The target is a bacterial DUF7336 domain-containing protein, possibly a single domain of it: MNTVFLLHHVHEFDDGHEDVKLIGVFSTEAFARAAQQKVADLPGFRERPAGFSIDEHQVDDHIGWLEGYVTIQQVGE

The starting binder is an antibody Fv, with a heavy chain (HC) and a light chain (LC): VH: QVQLVESGGGLVKPGGSLRLSCAASGFTFSYYYMTWIRQAPGQGLEWVSYIGPTGGYTYYADSVKGRFTISRDNAKNSLFLQMNSLRVEDTAVYYCARFDPIDGKMVWGQGTTVTVSS VL: DIQMTQSPSSLSASVGDRVTITCRASQSIRRYLNWYQQKPGKAPKLLIYAASKLDSGVPSRFSGSGSGTDFTLTISSLQPEDFATYYCQQLWEARSWTFGQGTRLEIK

The site spans helical residues including Arg33, Gln36, Gln37 and Arg46, loop residues Asp41 and Arg48 to Gly51, and strand residues Glu12, Glu18 and Phe52 to Ile54. Binder residues carry HC or LC and are numbered sequentially along each chain; unprefixed residues are the target's.

Every structure and binding effect here is computed, not measured. Each round mutates the template, the best design so far.

## Round 1

What happens with LC Y32H/W92F? LC Tyr32 hydrogen-bonds to Glu12 and rests against Ala50, while LC Trp92 contacts Glu12, Phe13 and Arg48.

Predicted binding is about the same, so the template stays. The histidine keeps the hydrogen bond and the phenylalanine gives up only Phe13, suggesting that smaller rings suffice.

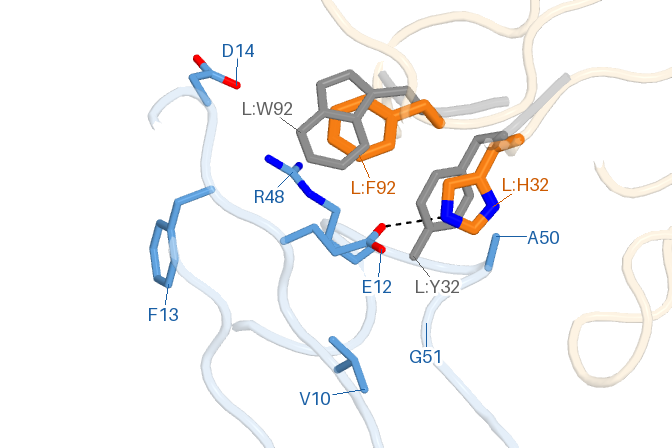
LC W92F/Y32H near Glu12, Arg48 and Ala50, with old side chains gray, new ones orange and target residues blue. Only one of the repeated predictions is pictured each time, with dashes for its possible hydrogen bonds; some don't hold up in repeat predictions, and the text doesn't count them.

## Round 2

What if LC W92F/E93D comes with HC D103T? Of the three original residues, only LC Trp92 steadily touches the target.

Again no real change in binding is predicted, and nothing is kept. LC Phe92 holds Glu12 and Arg48, and the other two positions remain out of contact.

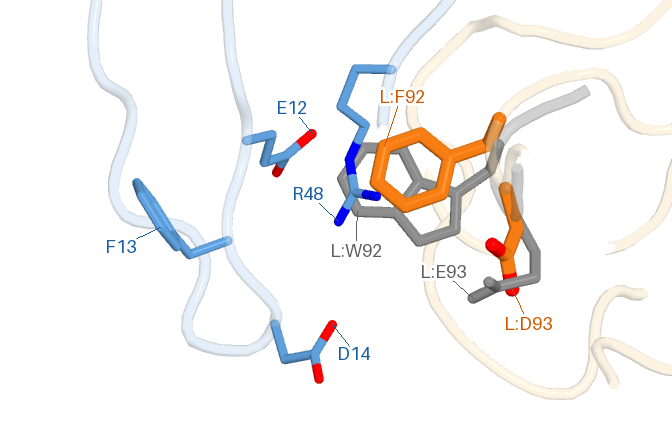
LC W92F/E93D beside Glu12, Phe13 and Arg48.

## Round 3

How does HC I102F fare with LC Y32K/L91Y? HC Ile102 lies against Arg33 and the Phe52 to Ile54 strand, LC Tyr32 bonds to Glu12, and LC Leu91 grazes Ala50.

The combination is predicted to impair binding and is dropped. HC Phe102 adds Leu7 and Gln36, but LC Lys32 loses Glu12 and HC Phe99 leaves Pro49 and Ala50. The bulkier rings may displace their neighbours.

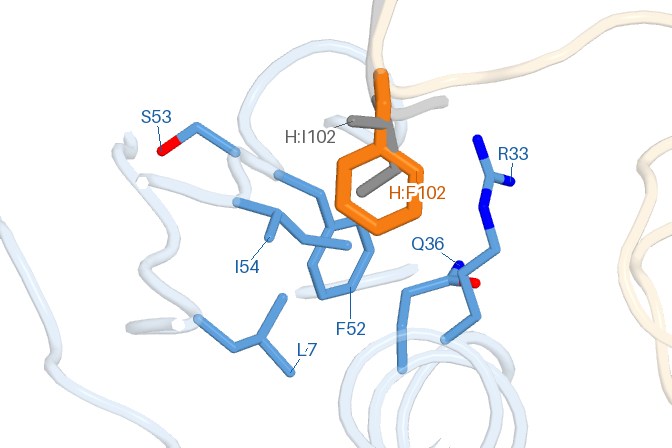
HC I102F among Leu7, Arg33, Gln36 and Phe52 to Ile54.

## Round 4

What about HC D103T/G104K with LC W92F? Neither HC residue has a steady contact; LC Trp92 meets Glu12, Phe13 and Arg48.

This set is predicted to improve binding and becomes the template. HC Lys104 packs against Ala50 and hydrogen-bonds to the backbone of Ala50 and Phe52, as an amine can with exposed carbonyls. Its companions made no difference in round 2, which points to the lysine, although it is never tested alone.

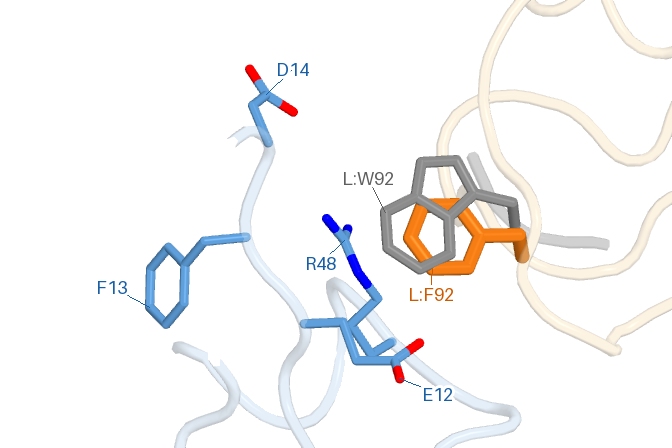
LC W92F next to Glu12, Phe13 and Arg48.

## Round 5

Do HC T58S/K105Q and LC R95E matter, when none of the original residues steadily touches the target?

Binding is predicted to improve, and all three are carried forward. The new residues make no steady contact either, though HC Tyr57 gains a hydrogen bond to Arg46. Less positive charge may suit the site's arginines, but the contacts do not settle the cause.

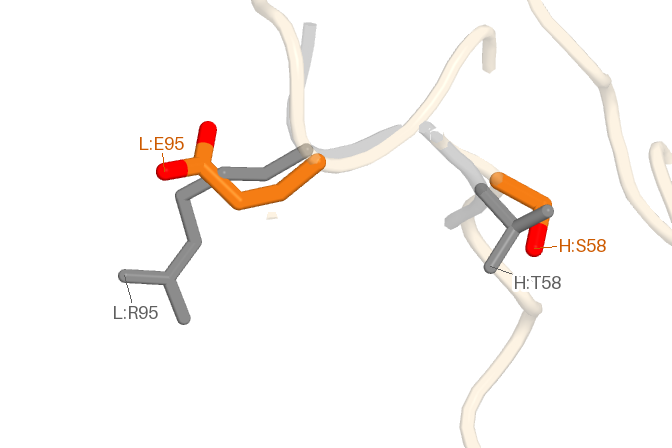
LC R95E and HC T58S, with no target residue close enough to draw.

## Round 6

What follows from HC P53I/F99W with LC Y32N? HC Pro53 sits against Ala40, while HC Phe99 and LC Tyr32 both rest on Ala50.

The mutations are predicted to impair binding, so the template stands. HC Ile53 reaches Gln37 and Asp41 and HC Trp99 adds Pro49, but LC Asn32 hardly meets Ala50. HC Tyr31 and HC Pro101 also lose Gln36, possibly outweighing the gains.

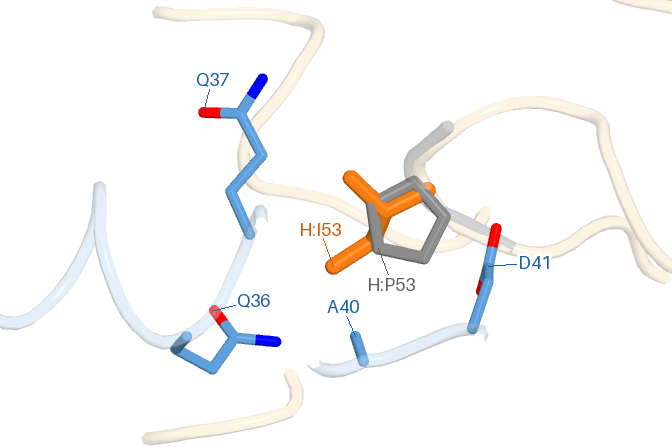
HC P53I near Gln37, Ala40 and Asp41.

## Round 7

How does the first HC loop respond to HC Y32R/Y33G? HC Tyr32 brushes Arg33, and HC Tyr33 packs against Pro49.

The pair is predicted to impair binding severely and is discarded. HC Arg32 puts positive charge beside Arg33, and glycine leaves no side chain to meet Pro49. Repulsion and lost packing could both contribute.

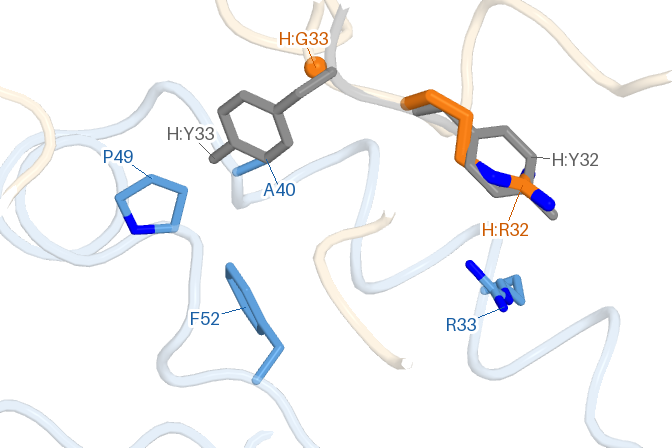
HC Y33G/Y32R near Arg33 and Pro49.

## Round 8

And HC D100E/I102F with LC W97E? HC Asp100 forms a salt bridge with Arg33, HC Ile102 covers the Phe52 strand, and LC Trp97 contacts Pro49.

A large loss of binding is predicted, and the template is unchanged. The salt bridge survives and HC Phe102 again touches more residues, but LC Glu97 loses Pro49. A carboxylate is probably a poor substitute for a ring against proline.

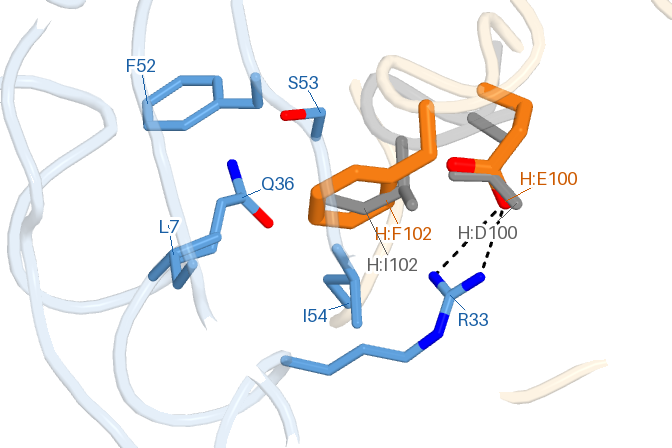
HC I102F/D100E around Arg33, Gln36 and Phe52.

## Round 9

What does HC S30D/P101L/K104Q do? HC Ser30 skims Gln37, HC Pro101 packs against Gln36, and HC Lys104 bonds to the Ala50 and Phe52 backbone.

It is predicted to impair binding greatly and is set aside. HC Asp30 stays peripheral, HC Leu101 shifts to Pro49, and HC Gln104 makes no steady contact. Glutamine can donate hydrogen bonds, but perhaps lacks the necessary reach or charge.

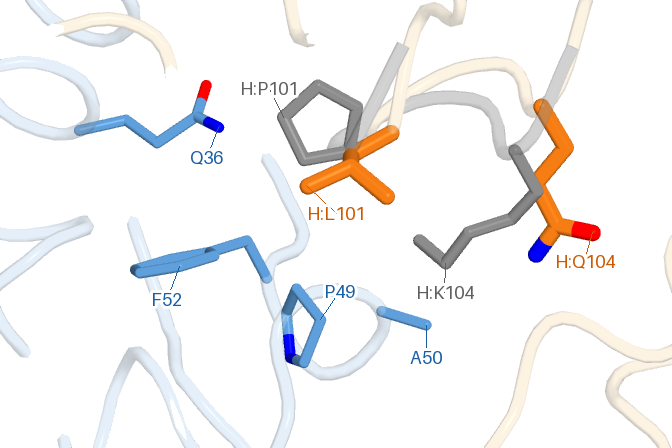
HC P101L/K104Q near Gln36, Pro49, Ala50 and Phe52.

## Round 10

Where do HC K104L/Q105R and LC E95K lead? Among the residues replaced, only HC Lys104 engages the target, at Ala50 and Phe52.

Predicted binding falls sharply, so none is kept. HC Leu104 still touches Ala50, but its side chain cannot hydrogen-bond. The other two make no steady contact, yet restore positive charge removed in round 5, which may add to the loss.

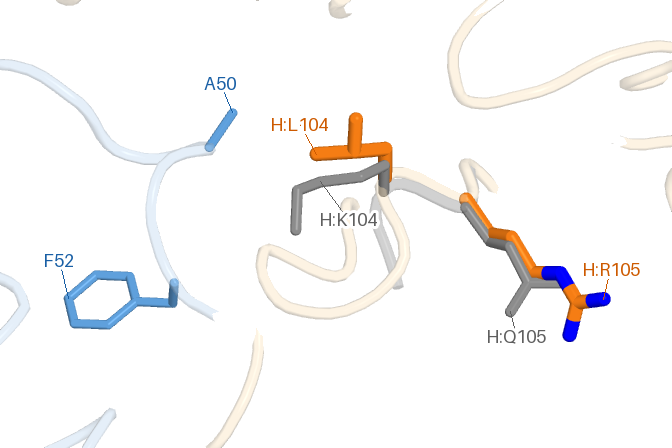
HC K104L/Q105R with Ala50 and Phe52.

## Round 11

What comes of HC Y33I with LC R30K? HC Tyr33 lies against Pro49, and LC Arg30 forms salt bridges with Glu12 and Glu18.

Together they are predicted to impair binding and are dropped. HC Ile33 retains Pro49, but LC Lys30 loses both salt bridges. Arginine's broad guanidinium group plausibly spans two carboxylates better than a single amine.

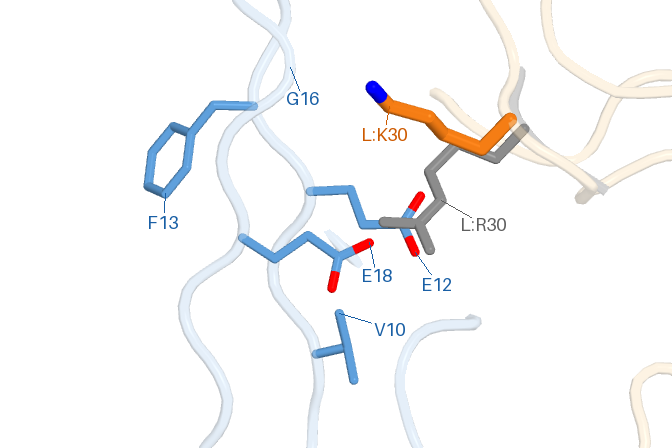
LC R30K near Glu12 and Glu18.

## Round 12

How does the second HC loop take HC Y50N/G52R/Y57M? HC Tyr50 contacts Pro49, HC Gly52 lies just by Asp41, and HC Tyr57 packs and hydrogen-bonds with Arg46.

The change is predicted to impair binding drastically, and the template stays. The complex cannot be modelled with confidence, so no new contacts can be read. Removing two rings or crowding the glycine's position might be responsible.

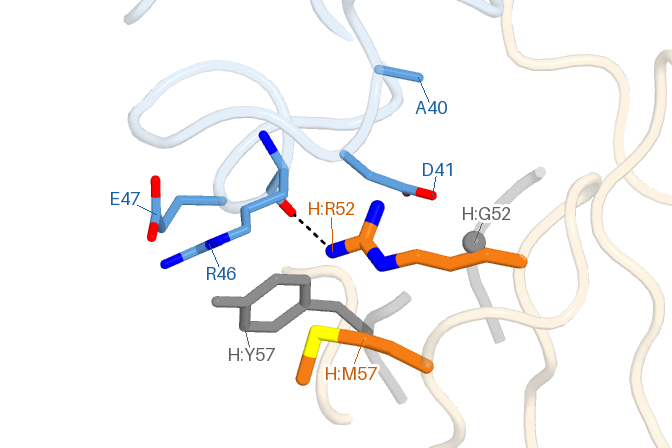
HC G52R/Y57M near Asp41 and Arg46.

## Round 13

What is the effect of HC Y50I with LC F92S? HC Tyr50 meets Pro49, and LC Phe92 lies against Glu12 and Arg48.

This pair is predicted to impair binding and is not retained. HC Ile50 loses contact, and LC Ser92 only grazes Glu47 and Arg48. Both are probably too short to replace the rings.

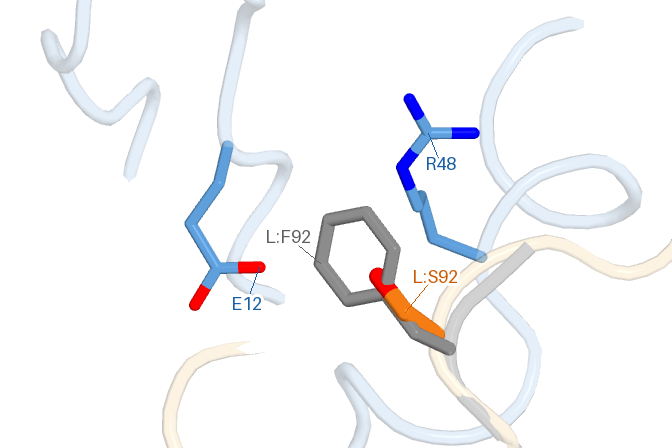
LC F92S beside Glu12 and Arg48.

## Round 14

What about HC Y31E/Y33L? HC Tyr31 packs against Arg33 and makes a backbone hydrogen bond with Gln36; HC Tyr33 touches Pro49.

The prediction is much weaker binding, leaving the template in place. HC Glu31 contacts Arg33 without a salt bridge and loses the Gln36 bond. HC Leu33 keeps Pro49, but LC Trp97 lets go of it. The flat rings may help seat the binder.

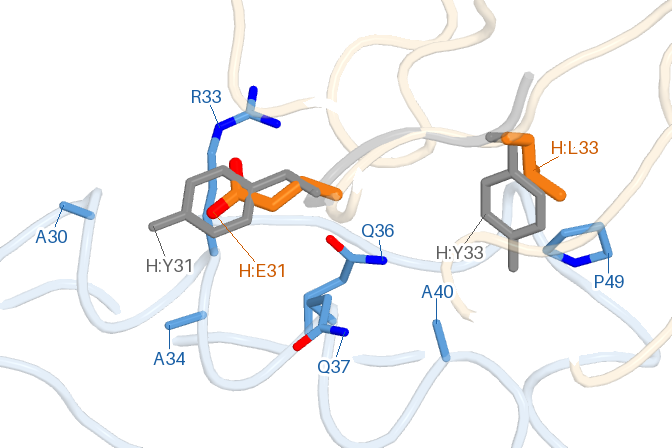
HC Y31E/Y33L near Arg33, Gln36, Gln37 and Pro49.

## Round 15

How do HC Y59E and LC L91Y fare? The original residues only brush Arg46 and Ala50, respectively.

They are predicted to improve binding and enter the template. LC Tyr91 packs against Ala50, and HC Gly55 and HC Gly56 gain backbone hydrogen bonds with Asp41, while HC Glu59 has no steady contact. Fuller packing may help, but LC L91Y also featured in round 3's loss, and neither mutation is isolated.

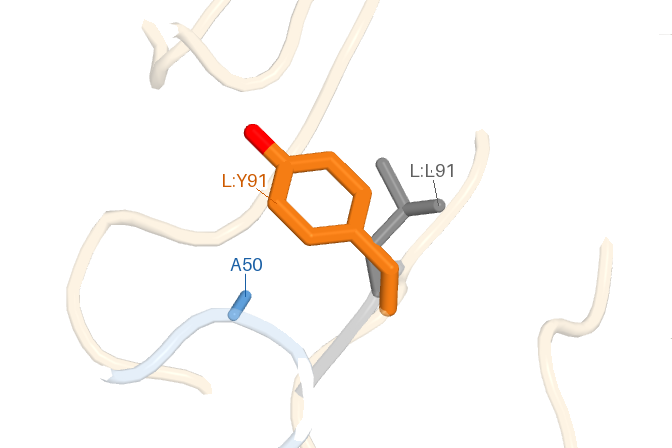
LC L91Y beside Ala50.

## Round 16

What happens with HC G56S/P101L/K104L? HC Gly56 bonds to Asp41 through its backbone, HC Pro101 meets Gln36, and HC Lys104 holds Ala50 and Phe52.

The trio is predicted to impair binding heavily and is discarded. HC Ser56 loses its bond, HC Leu101 moves to Pro49 and Ala50, and HC Leu104 loses contact. As in rounds 9 and 10, removing the lysine is a likely contributor.

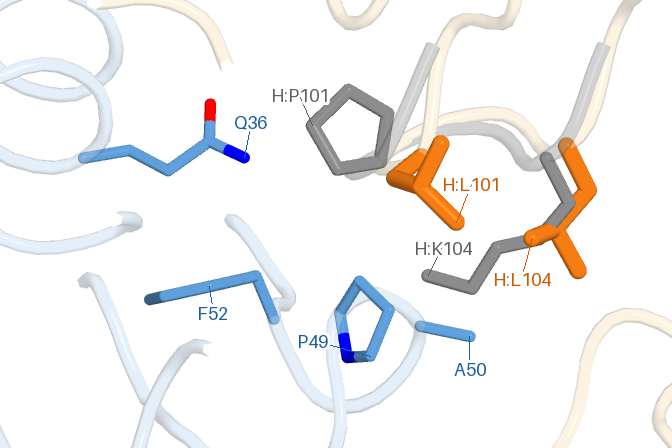
HC P101L/K104L near Gln36, Pro49, Ala50 and Phe52.

## What the target wants

The best design is the round 15 template: VH: QVQLVESGGGLVKPGGSLRLSCAASGFTFSYYYMTWIRQAPGQGLEWVSYIGPTGGYSEYADSVKGRFTISRDNAKNSLFLQMNSLRVEDTAVYYCARFDPITKQMVWGQGTTVTVSS VL: DIQMTQSPSSLSASVGDRVTITCRASQSIRRYLNWYQQKPGKAPKLLIYAASKLDSGVPSRFSGSGSGTDFTLTISSLQPEDFATYYCQQYFEAESWTFGQGTRLEIK

It carries HC T58S/Y59E/D103T/G104K/K105Q and LC L91Y/W92F/R95E. Its interface is confidently modelled, and it is predicted to bind far better than the start.

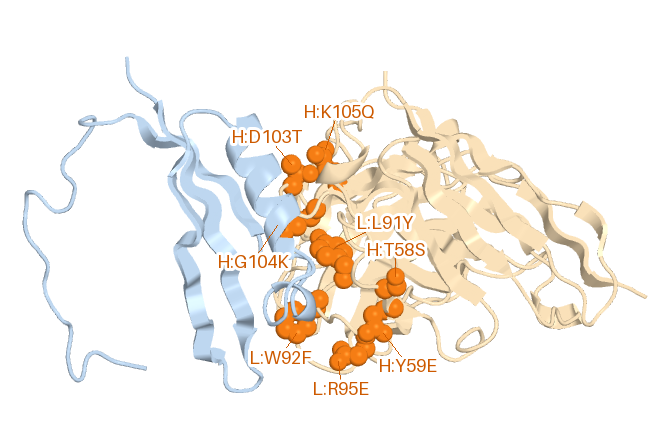
The final complex, with the target pale blue, the binder pale orange and mutated side chains as orange spheres.

The predictions favor lysine at HC 104 for the Ala50 and Phe52 backbone, arginine at LC 30 for Glu12 and Glu18, and an acid at HC 100 for Arg33. Around Pro49 and Ala50 they favor aromatic rings at HC 33, 50 and 99 and LC 32, 91 and 97. At LC 92, either phenylalanine or tryptophan serves against Glu12 and Arg48.

They also favor keeping HC Tyr31 and HC Pro101 at Gln36, HC Ile102 on the Phe52 strand, HC Tyr57 at Arg46, and the glycine-rich turn from HC Thr54 to HC Gly56 at Asp41. They disfavor positive charge beside Arg33, replacing contacting rings with small or acidic residues, and adding bulk at the cost of neighbouring contacts. Since every round combines mutations, each single-position preference remains an inference.